# Substitutions in a nanobody against 5-formyltetrahydrofolate cyclo-ligase

The target is 5-formyltetrahydrofolate cyclo-ligase from Lachnospiraceae, and the binder is a nanobody of 118 residues. All structures and binding changes described here are computational predictions, not observations.

Target sequence: MWDTQKADLRKQMRGLLKAVSAEEKTAWDREVCRRVLSRPEISGADRILGYMALSWETGTRKLLEKLLREGKRVALPRVVMDGKNSQEKGPWMVFFEIRSMDDLEEGAFHILEPGGHCPKADWRTAPVLVPGMAFTPDGRRLGKGGGYYDCFLEREPDHETLALAYGFQMVETLPGEEHDRPVDMVITPEQIFFSGRHRGK

Starting design: QVQLVESGGGLVQAGGSLRLSCAASGSSLSDYDVGWYRQAPGKQRDFLAVIMFFEFEYYADSVKGRFTISRDNAKNTAYLQMNSLKVEDTAVYYCAAELSRNSGKLYWGQGTQVTVSS

The two are predicted to dock like this:
């Protein structure tokens, strides 16, 4: 039952994301970037765990460039330990530090990730930017279905988590399991939603 | 490990259509990004399309509008619908799968021949 409801919501959100115009995306990405940069959790941090957004996700390129220009250390995820289904939900996603956007390399399917030369980042308390398909105002998150961020955050629970989303990705309720890890906040172009797990900001 | 077998190739007249299948075994394809490539004689292997495990798709400009990639996870199969075929589309077509983005390990099928006659 939960899997069917999650799949239906993911399908709905995929349709909405594909329908976003270039003009809407440009304006919304700019405003999300501005709100992220204004957060004390970001401005006061030396180290940031980010992600390089896919073309339809809330864009992060300008945000990452700005963070690097401000002298912050930035790490982006790669998938590791692939090739076979693992019986253990180990560290499938690991962060690697980039010094500039030139450290990103394109794979066979046109996805940018940190190059093989980038050092592993073990920044267990750094703020983390988090993608997703849908979010609730109290910080529950529906991911793309691979479970990578859920597994990562379960293993490393001490990160402040800032989810980036467009307004239409906010939903009243999600089908969810009690062990799902809510994010600390969801940042949209229009406002920031703080969950009950937010640490006083 | 996932193993991939392409089928559906053959001879077709220009302007015609063909649907290729990529049947997977050994693992569920639902966790993979799946793509199609082709290789014409004397040419390098060219990317055509990918469908991500979360069902977002991308196409090379040369086939956009004519080819459609899809997947049916219940049948553990991906498809490439090819319409308005041209003689230039003659090639061996390969299915490829990657467990998660840029994991560095692509699994390839053995290929299926598509020949478009004028």
């Amino acid at each position: 039952m939960w899997d069917t409801q999650k799949a239906d919501l993911r399908k709905q959100m995929r349709g909405l994301l594909k329908a976003v115009s270039a003009e809407e995306k440009t304006a919304w990405d700019r405003e999300v970037c501005r709100r992220v940069l204004s957060r004390p959790e970001i401005s006061g941090a030396d180290r940031i765990l980010g992600y390089m957004a896919l073309s339809w996700e809330t864009g992060t390129r300008k945000l990452l460039e700005k963070l690097l220009r401000e002298g912050k250390r930035v790490a982006l995820p790669r998938v590791v330990m692939d090739g076979k289904n693992s019986q253990e939900k180990g560290p499938w996603m690991v962060f690697f530090e980039i010094r500039s956007m030139d450290d990103l390399e394109e794979g066979a399917f046109h996805i940018l990730e940190p190059g093989g030369h980038c050092p592993k980042a073990d920044w267990r308390t750094a703020p983390v930017l988090v993608p997703g398909m849908a979010f609730t105002p109290d910080g529950r998150r529906l991911g793309k279905g691979g479970g990578y961020y859920d597994c990562f955050l379960e293993r490393e629970p001490d990160h402040e988590t800032l989810a980036l989303a467009y307004g239409f990705q906010m939903v009243e309720t999600l089908p969810g399991e009690e062990h799902d890890r809510p994010v600390d906040m969801v940042i949209t172009p229009e406002q920031i939603f703080f969950s009950g797990r937010h640490r006083g900001k | 490990q996932v193993q991939l077998v392409e089928s559906g190739g053959g001879l077709v007249q220009a302007g015609g259509s063909l649907r290729l299948s990529c049947a997977a075994s050994g693992s569920s394809l639902s966790d993979y990004d799946v793509g199609w490539y082709r290789q014409a004689p004397g040419k390098q292997r060219d990317f055509l399309a990918v469908i991500m495990f979360f069902e977002f798709e991308y196409y090379a400009d040369s086939v956009k509008g004519r080819f459609t990639i899809s997947r049916d996870n219940a049948k553990n199969t991906a498809y490439l619908q090819m319409n308005s075929l041209k003689v230039e589309d003659t090639a061996v077509y390969y299915c490829a799968a990657e467990l998660s983005r840029n994991s560095g390990k692509l699994y390839w099928g053995q290929g299926t021949q598509v020949t478009v006659s004028s």

Numbering runs sequentially along each chain, without an antibody scheme. The starting binder surrounds target Phe109 with Asp33, Tyr37, Phe47, Val50, Glu98 and Leu106. Its CDR2 loop lays phenylalanines against target Trp56 and the Lys144 to Gly146 loop, and forms salt bridges to the helix carrying Arg14 and Lys18. CDR3 reaches toward target Val79, Asp82 and Tyr148.

Each candidate is made from, and compared with, the best design so far, called the incumbent.

## F54I and L106I

In CDR2, binder Phe54 packs against target Leu54, Trp56 and Lys144. In CDR3, Leu106 touches target Ala108 and Phe109. Are F54I and L106I worth making?

Result: Probably not; binding is predicted to fall. The candidate cannot be placed reliably. Branched isoleucine may fit either site poorly, but the effects cannot be separated.

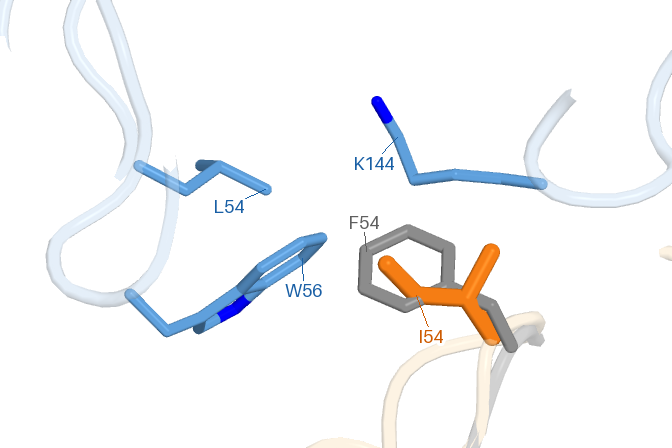
F54I by target Leu54, Trp56 and Lys144, laid onto the earlier pose, with the old side chain gray, the new orange and target residues blue. Each close-up shows one of several predicted models, with close polar atoms joined by dashes; the description keeps to bonds found in a majority of the models.

## Y58G and Y107F

Neither binder Tyr58 (CDR2) nor Tyr107 (CDR3) touches the target steadily. Do Y58G and Y107F disrupt association?

Result: No, predicted association is about the same. Neither replacement makes steady contact, though binder Asn102 now meets target Gly107. The tyrosines seem dispensable in this pose, and the incumbent stays.

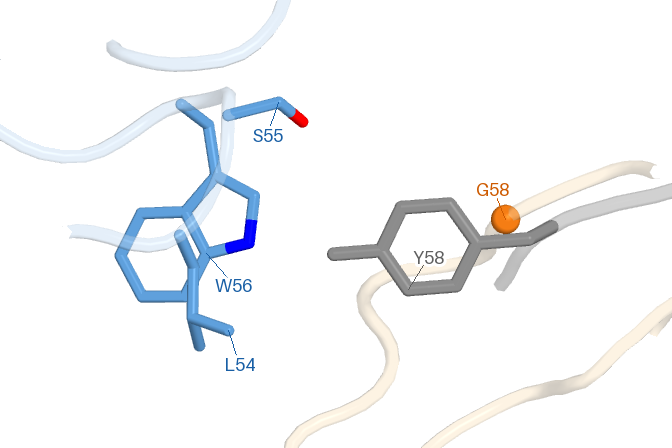
Y58G near target Leu54, Ser55 and Trp56.

## S100T

Binder Ser100, in CDR3, rests against target Val79 and Tyr148. Assume S100T is introduced. Is binding predicted to drop?

Result: No, it is predicted to stay level. Thr100 trades that packing for a hydrogen bond to Tyr148, apparently an even exchange, and is not kept.

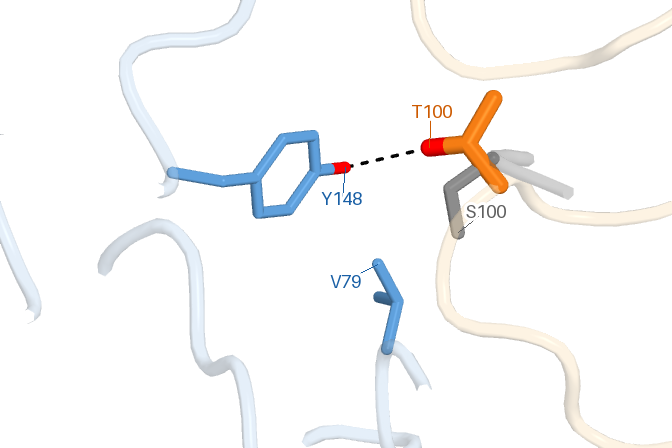
S100T beside target Val79 and Tyr148.

## F53I and S103T

Binder Phe53, in CDR2, lies along target Lys144, Gly145 and Gly146, while Ser103, in CDR3, grazes target Val79. How does binding shift, if at all, with F53I and S103T?

Result: Predicted binding shifts downward, and no dependable pose emerges. A flat ring may suit the exposed backbone of glycines better than isoleucine does, although S103T could also contribute.

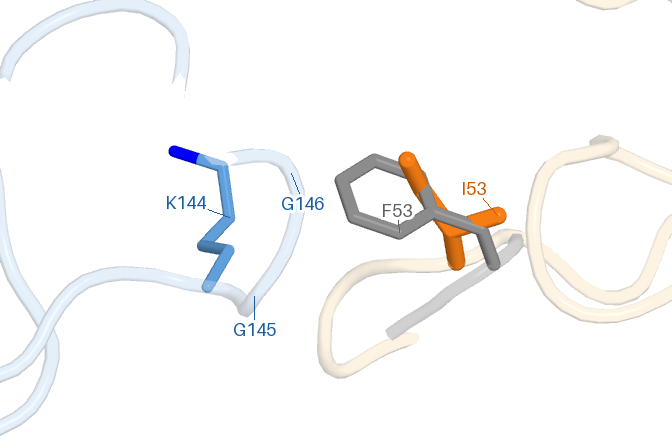
F53I by target Lys144, Gly145 and Gly146, laid onto the earlier pose.

## F56M and L99G

Binder Phe56, in CDR2, contacts target Arg14, Leu17, Lys18 and Trp56. Leu99, in CDR3, touches target Asp82. Is binding enhanced by F56M with L99G?

Result: No, it is predicted to diminish. The binder's placement becomes uncertain. Glycine might loosen CDR3, but this pair cannot show which substitution is responsible.

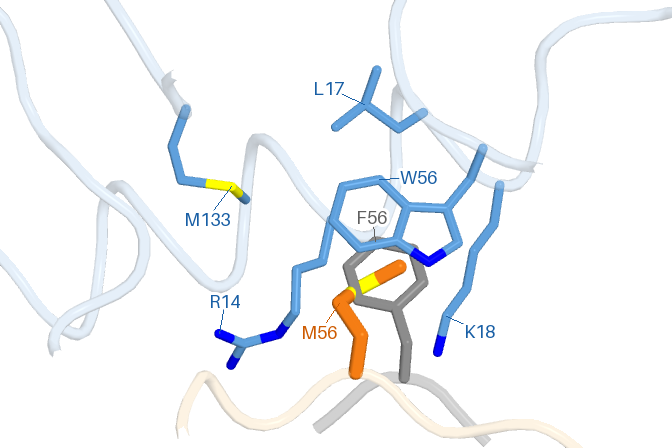
F56M among target Arg14, Leu17, Lys18, Trp56 and Met133.

## Y58R

Binder Tyr58 has no steady partner on the target. Is Y58R worth making?

Result: Probably not; weaker binding is expected, with no reliable pose. Since glycine is tolerated here, arginine's charge or reach is a likelier cause than the missing ring.

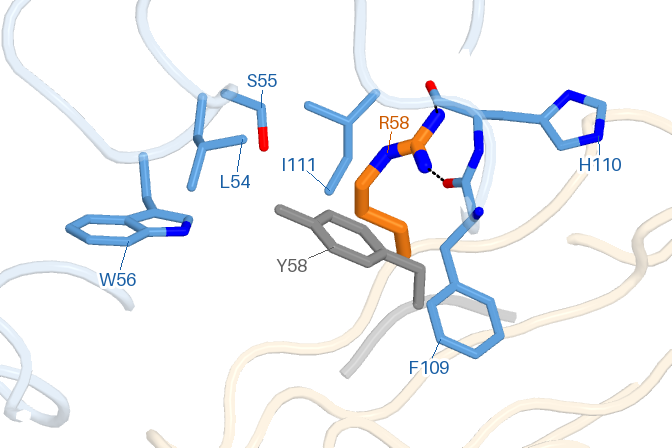
Y58R near target Leu54, Ser55, Trp56, Phe109, His110 and Ile111.

## Y58K

The same uncommitted binder Tyr58 now becomes lysine. Does Y58K disrupt association?

Result: Yes, disruption is predicted, and the pose is again unsettled. A long, positive side chain seems unwelcome here, though no contact explains why.

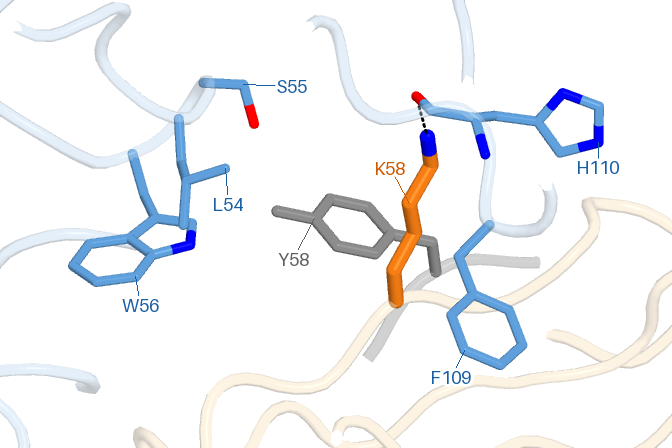
Y58K near target Leu54, Ser55, Trp56, Phe109 and His110.

## E55P

Binder Glu55, in CDR2, packs against target Arg14 and forms a salt bridge with it. Assume E55P is introduced. Is binding predicted to drop?

Result: Yes, it is predicted to drop, leaving no trustworthy pose. Proline removes the charge and restricts the loop's backbone, and either could matter.

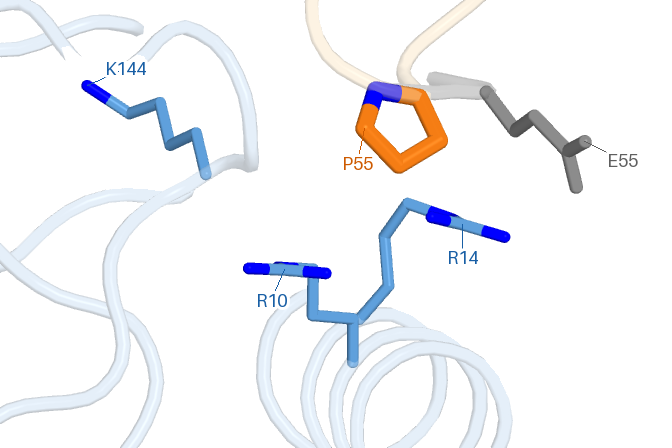
E55P near target Arg10, Arg14 and Lys144.

## F53L

Binder Phe53 covers the target loop from Lys144 to Gly146. How does binding shift with F53L?

Result: It shifts downward in the prediction, and the binder finds no clear position. Leucine is also hydrophobic, so this isolated substitution suggests that the ring's size or flatness matters.

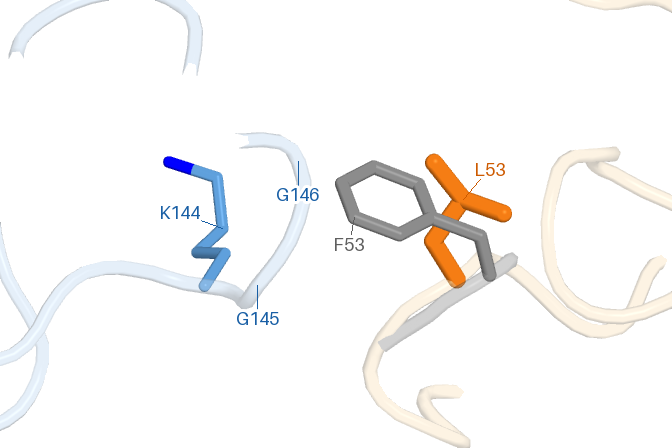
F53L by target Lys144, Gly145 and Gly146, laid onto the earlier pose.

## L99S

Binder Leu99 leans on target Asp82. Is binding enhanced by L99S?

Result: No, predicted binding is essentially unaltered. Ser99 makes no steady contact, the pose shifts, and binder Asn102 leaves target Glu113. Leucine against a charged carboxylate probably contributes little. The incumbent stays.

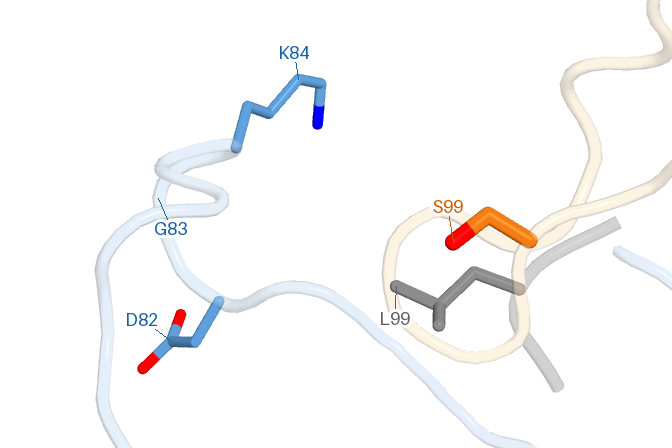
L99S near target Asp82, Gly83 and Lys84.

## E98K

Binder Glu98, in CDR3, packs against target Phe109. Is E98K worth making?

Result: Probably, yes. A gain in binding is predicted, and this candidate becomes the incumbent. Lys98 touches both Ala108 and Phe109. Binder Tyr37 moves its hydrogen bond from the backbone of Ala108 to that of Phe109, where Tyr58 also forms one, while binder Asn102 loses target Glu113. Lysine's longer hydrocarbon stem and positive charge plausibly suit an aromatic neighbor better than a carboxylate does.

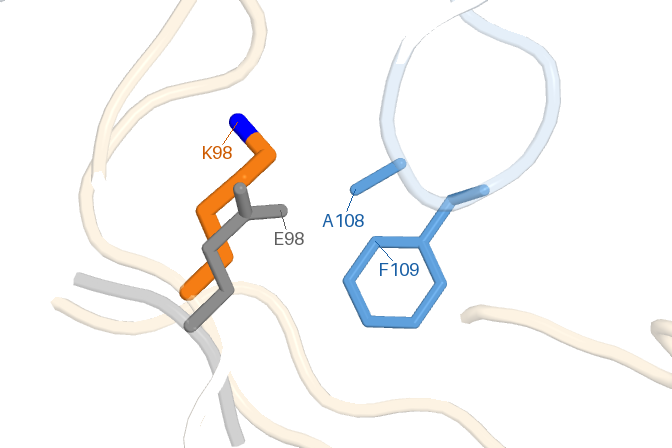
E98K beside target Ala108 and Phe109.

## D33P and F54L

Binder Asp33, in CDR1, touches target Phe109. Binder Phe54 now packs against target Trp56 and Lys144, and its backbone hydrogen-bonds to Arg14. Do D33P and F54L disrupt association?

Result: Yes, severe disruption is predicted, with no credible pose. Proline may distort the surface that holds Phe109, and leucine may fill the ring's space poorly, but neither is tested alone.

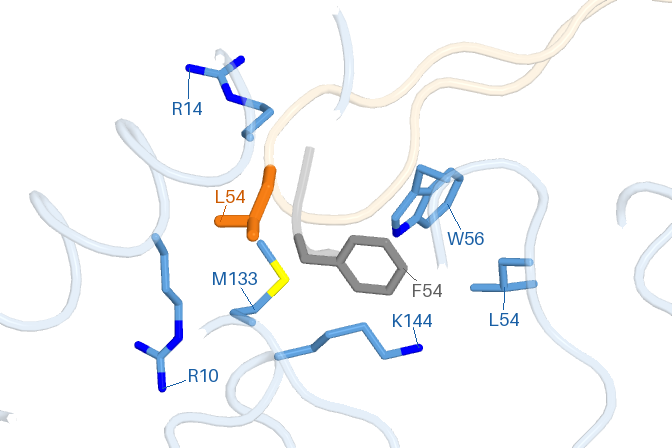
F54L among target Arg10, Arg14, Leu54, Trp56, Met133 and Lys144.

## F56M

Binder Phe56 sits against target Arg14, Leu17, Lys18 and Trp56. Assume F56M alone is introduced into the incumbent. Is binding predicted to drop?

Result: No, it is predicted to rise, and F56M is carried forward. Met56 keeps Arg14, Lys18 and Trp56 but gives up Leu17. A flexible chain may settle between them more easily than a rigid ring. The earlier loss could therefore reflect L99G, or the absence of Lys98.

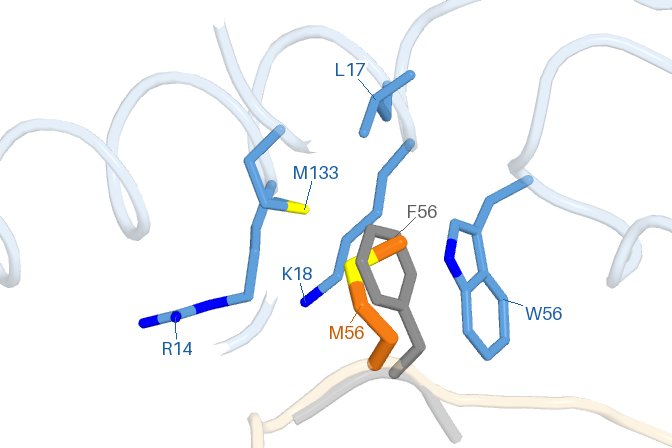
F56M among target Arg14, Leu17, Lys18, Trp56 and Met133.

## F54D

Binder Phe54 packs against target Trp56 and Lys144, with a backbone hydrogen bond to Arg14. How does binding shift with F54D?

Result: Predicted binding shifts sharply downward. Asp54 keeps the hydrogen bond but loses the packing. Despite the positive residues nearby, this site appears to need a large nonpolar surface more than an opposite charge.

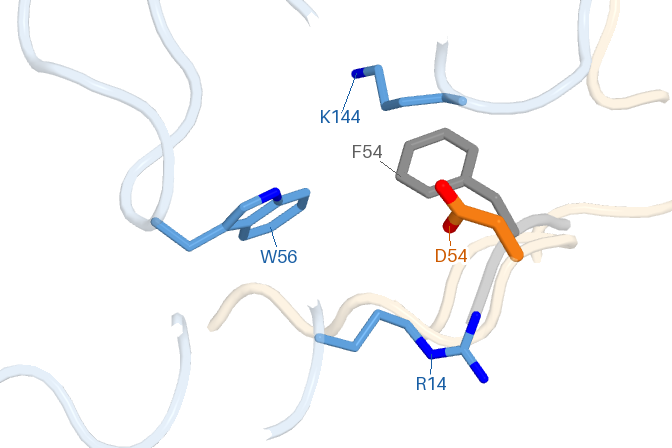
F54D near target Arg14, Trp56 and Lys144.

## R101S

Binder Arg101, in CDR3, only brushes target Val79, Met81 and Tyr148. Is binding enhanced by R101S?

Result: No, it is expected to be essentially unaltered. Ser101 has no steady partner, while binder Phe53 gains contact with target Lys144. Such light contacts probably cost little to lose. The incumbent keeps its arginine.

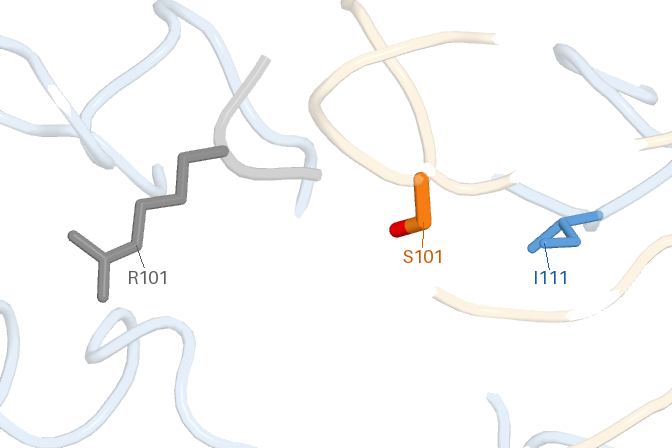
R101S near target Ile111, with the old binder laid onto the new pose.

## M52F and S100K

Binder Met52, in CDR2, touches target Trp56 and Ile111, and Ser100 makes a backbone hydrogen bond to target Tyr148. Are M52F and S100K worth making?

Result: Probably, yes. Stronger binding is predicted, and both enter the incumbent. Phe52 retains only Ile111, and Lys100 has no steady contact. Binder Arg101 gains a hydrogen bond to the backbone of target Gly146, and binder Ser103 meets target Val80, while binder Ala96 leaves target Phe109. The benefit may come from reseating CDR3, but neither substitution can be credited alone.

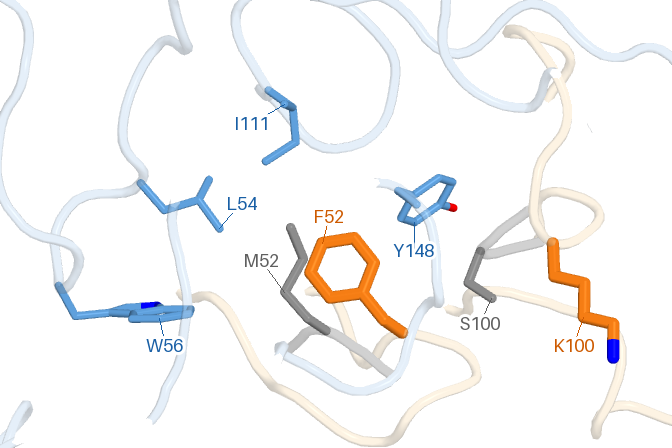
M52F and S100K with target Leu54, Trp56, Ile111 and Tyr148.

## N102D

Binder Asn102 now packs against target Met81 and Asp82 and hydrogen-bonds to the backbone of Gly83. Does N102D disrupt association?

Result: No, predicted association is about the same. Asp102 keeps the bond, and its packing moves to Gly83. Binder Ala96 regains target Phe109, and Lys98 loses target Ala108. The similarly shaped side chains seem interchangeable, and the incumbent stays.

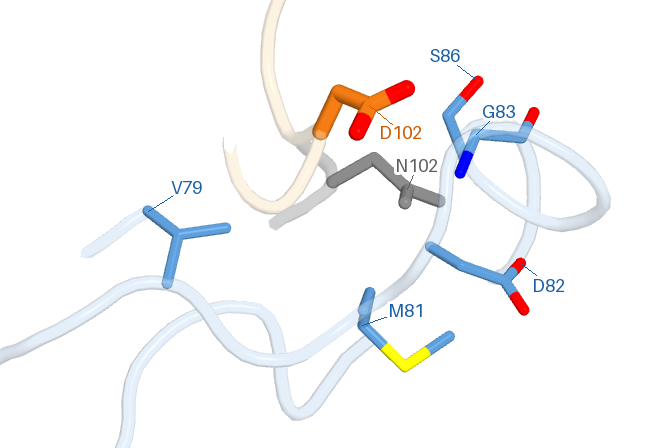
N102D near target Val79, Met81, Asp82, Gly83 and Ser86.

## F54D and S103P

Binder Phe54 now lies along target Lys144, Gly145 and Gly146. Binder Ser103 touches target Val80 and shares a hydrogen bond with Met81, backbone to backbone. Assume F54D and S103P are introduced. Is binding predicted to drop?

Result: Yes, it is predicted to drop steeply. Asp54 touches Lys144 and hydrogen-bonds to Arg14 through its backbone, but leaves the glycines. Pro103 packs against Val79, Val80 and Met81 without the backbone bond, and binder Arg101 loses target Trp92. F54D's earlier showing makes it a likely cause, though proline, lacking a backbone NH, may add to the loss.

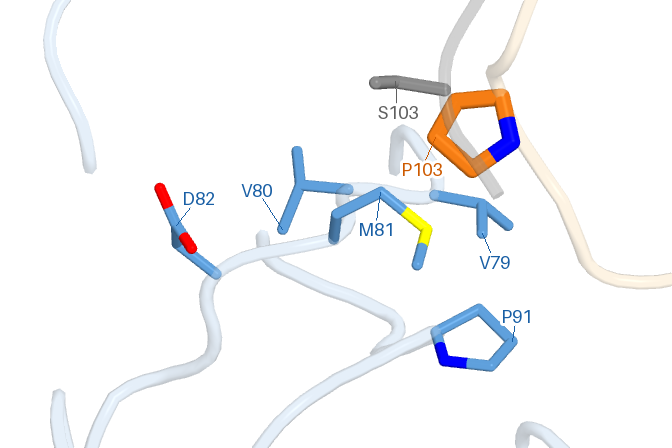
S103P near target Val79, Val80, Met81, Asp82 and Pro91.

## The final design

The best design carries M52F, F56M, E98K and S100K. It is predicted to bind far better than the start, with moderate confidence in its modelled interface.

Final sequence: QVQLVESGGGLVQAGGSLRLSCAASGSSLSDYDVGWYRQAPGKQRDFLAVIFFFEMEYYADSVKGRFTISRDNAKNTAYLQMNSLKVEDTAVYYCAAKLKRNSGKLYWGQGTQVTVSS

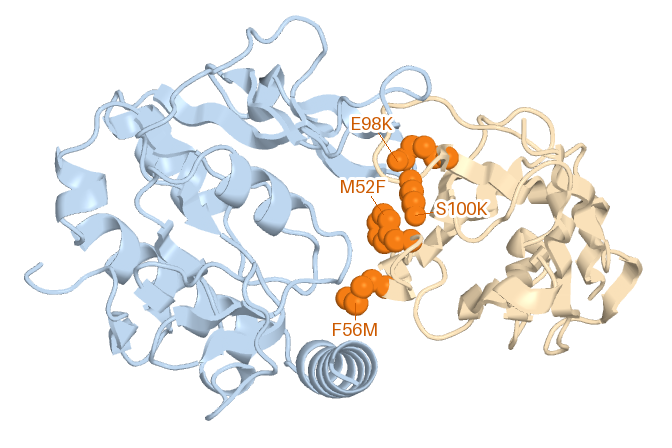
The final complex, with the target pale blue, the binder pale orange and the changed side chains as orange spheres.

## What this target wants from a binder

The predictions favor enclosing target Phe109 with binder Asp33, Tyr37, Phe47, Val50 and Leu106, with lysine preferred to glutamate at 98. In CDR2 they favor aromatic rings at 53 and 54 against the target's Lys144 to Gly146 loop, and flexible methionine at 56 against target Arg14, Trp56 and Met133. Binder Phe52 and Tyr58 cover target Ile111, though Phe52 is supported only together with Lys100.

Binder positions 101 to 103 supply polar contacts to the backbone of target Gly146, Gly83 and Met81. Positions 99 to 102 each tolerate a substitution in at least one incumbent.

The predictions argue against aspartate at binder position 54, leucine at 53, proline at 55, and arginine or lysine at 58. Smaller aliphatic residues at 54, isoleucine at 53, glycine at 99 and proline at 33 or 103 are suspect too, but appear only in paired substitutions.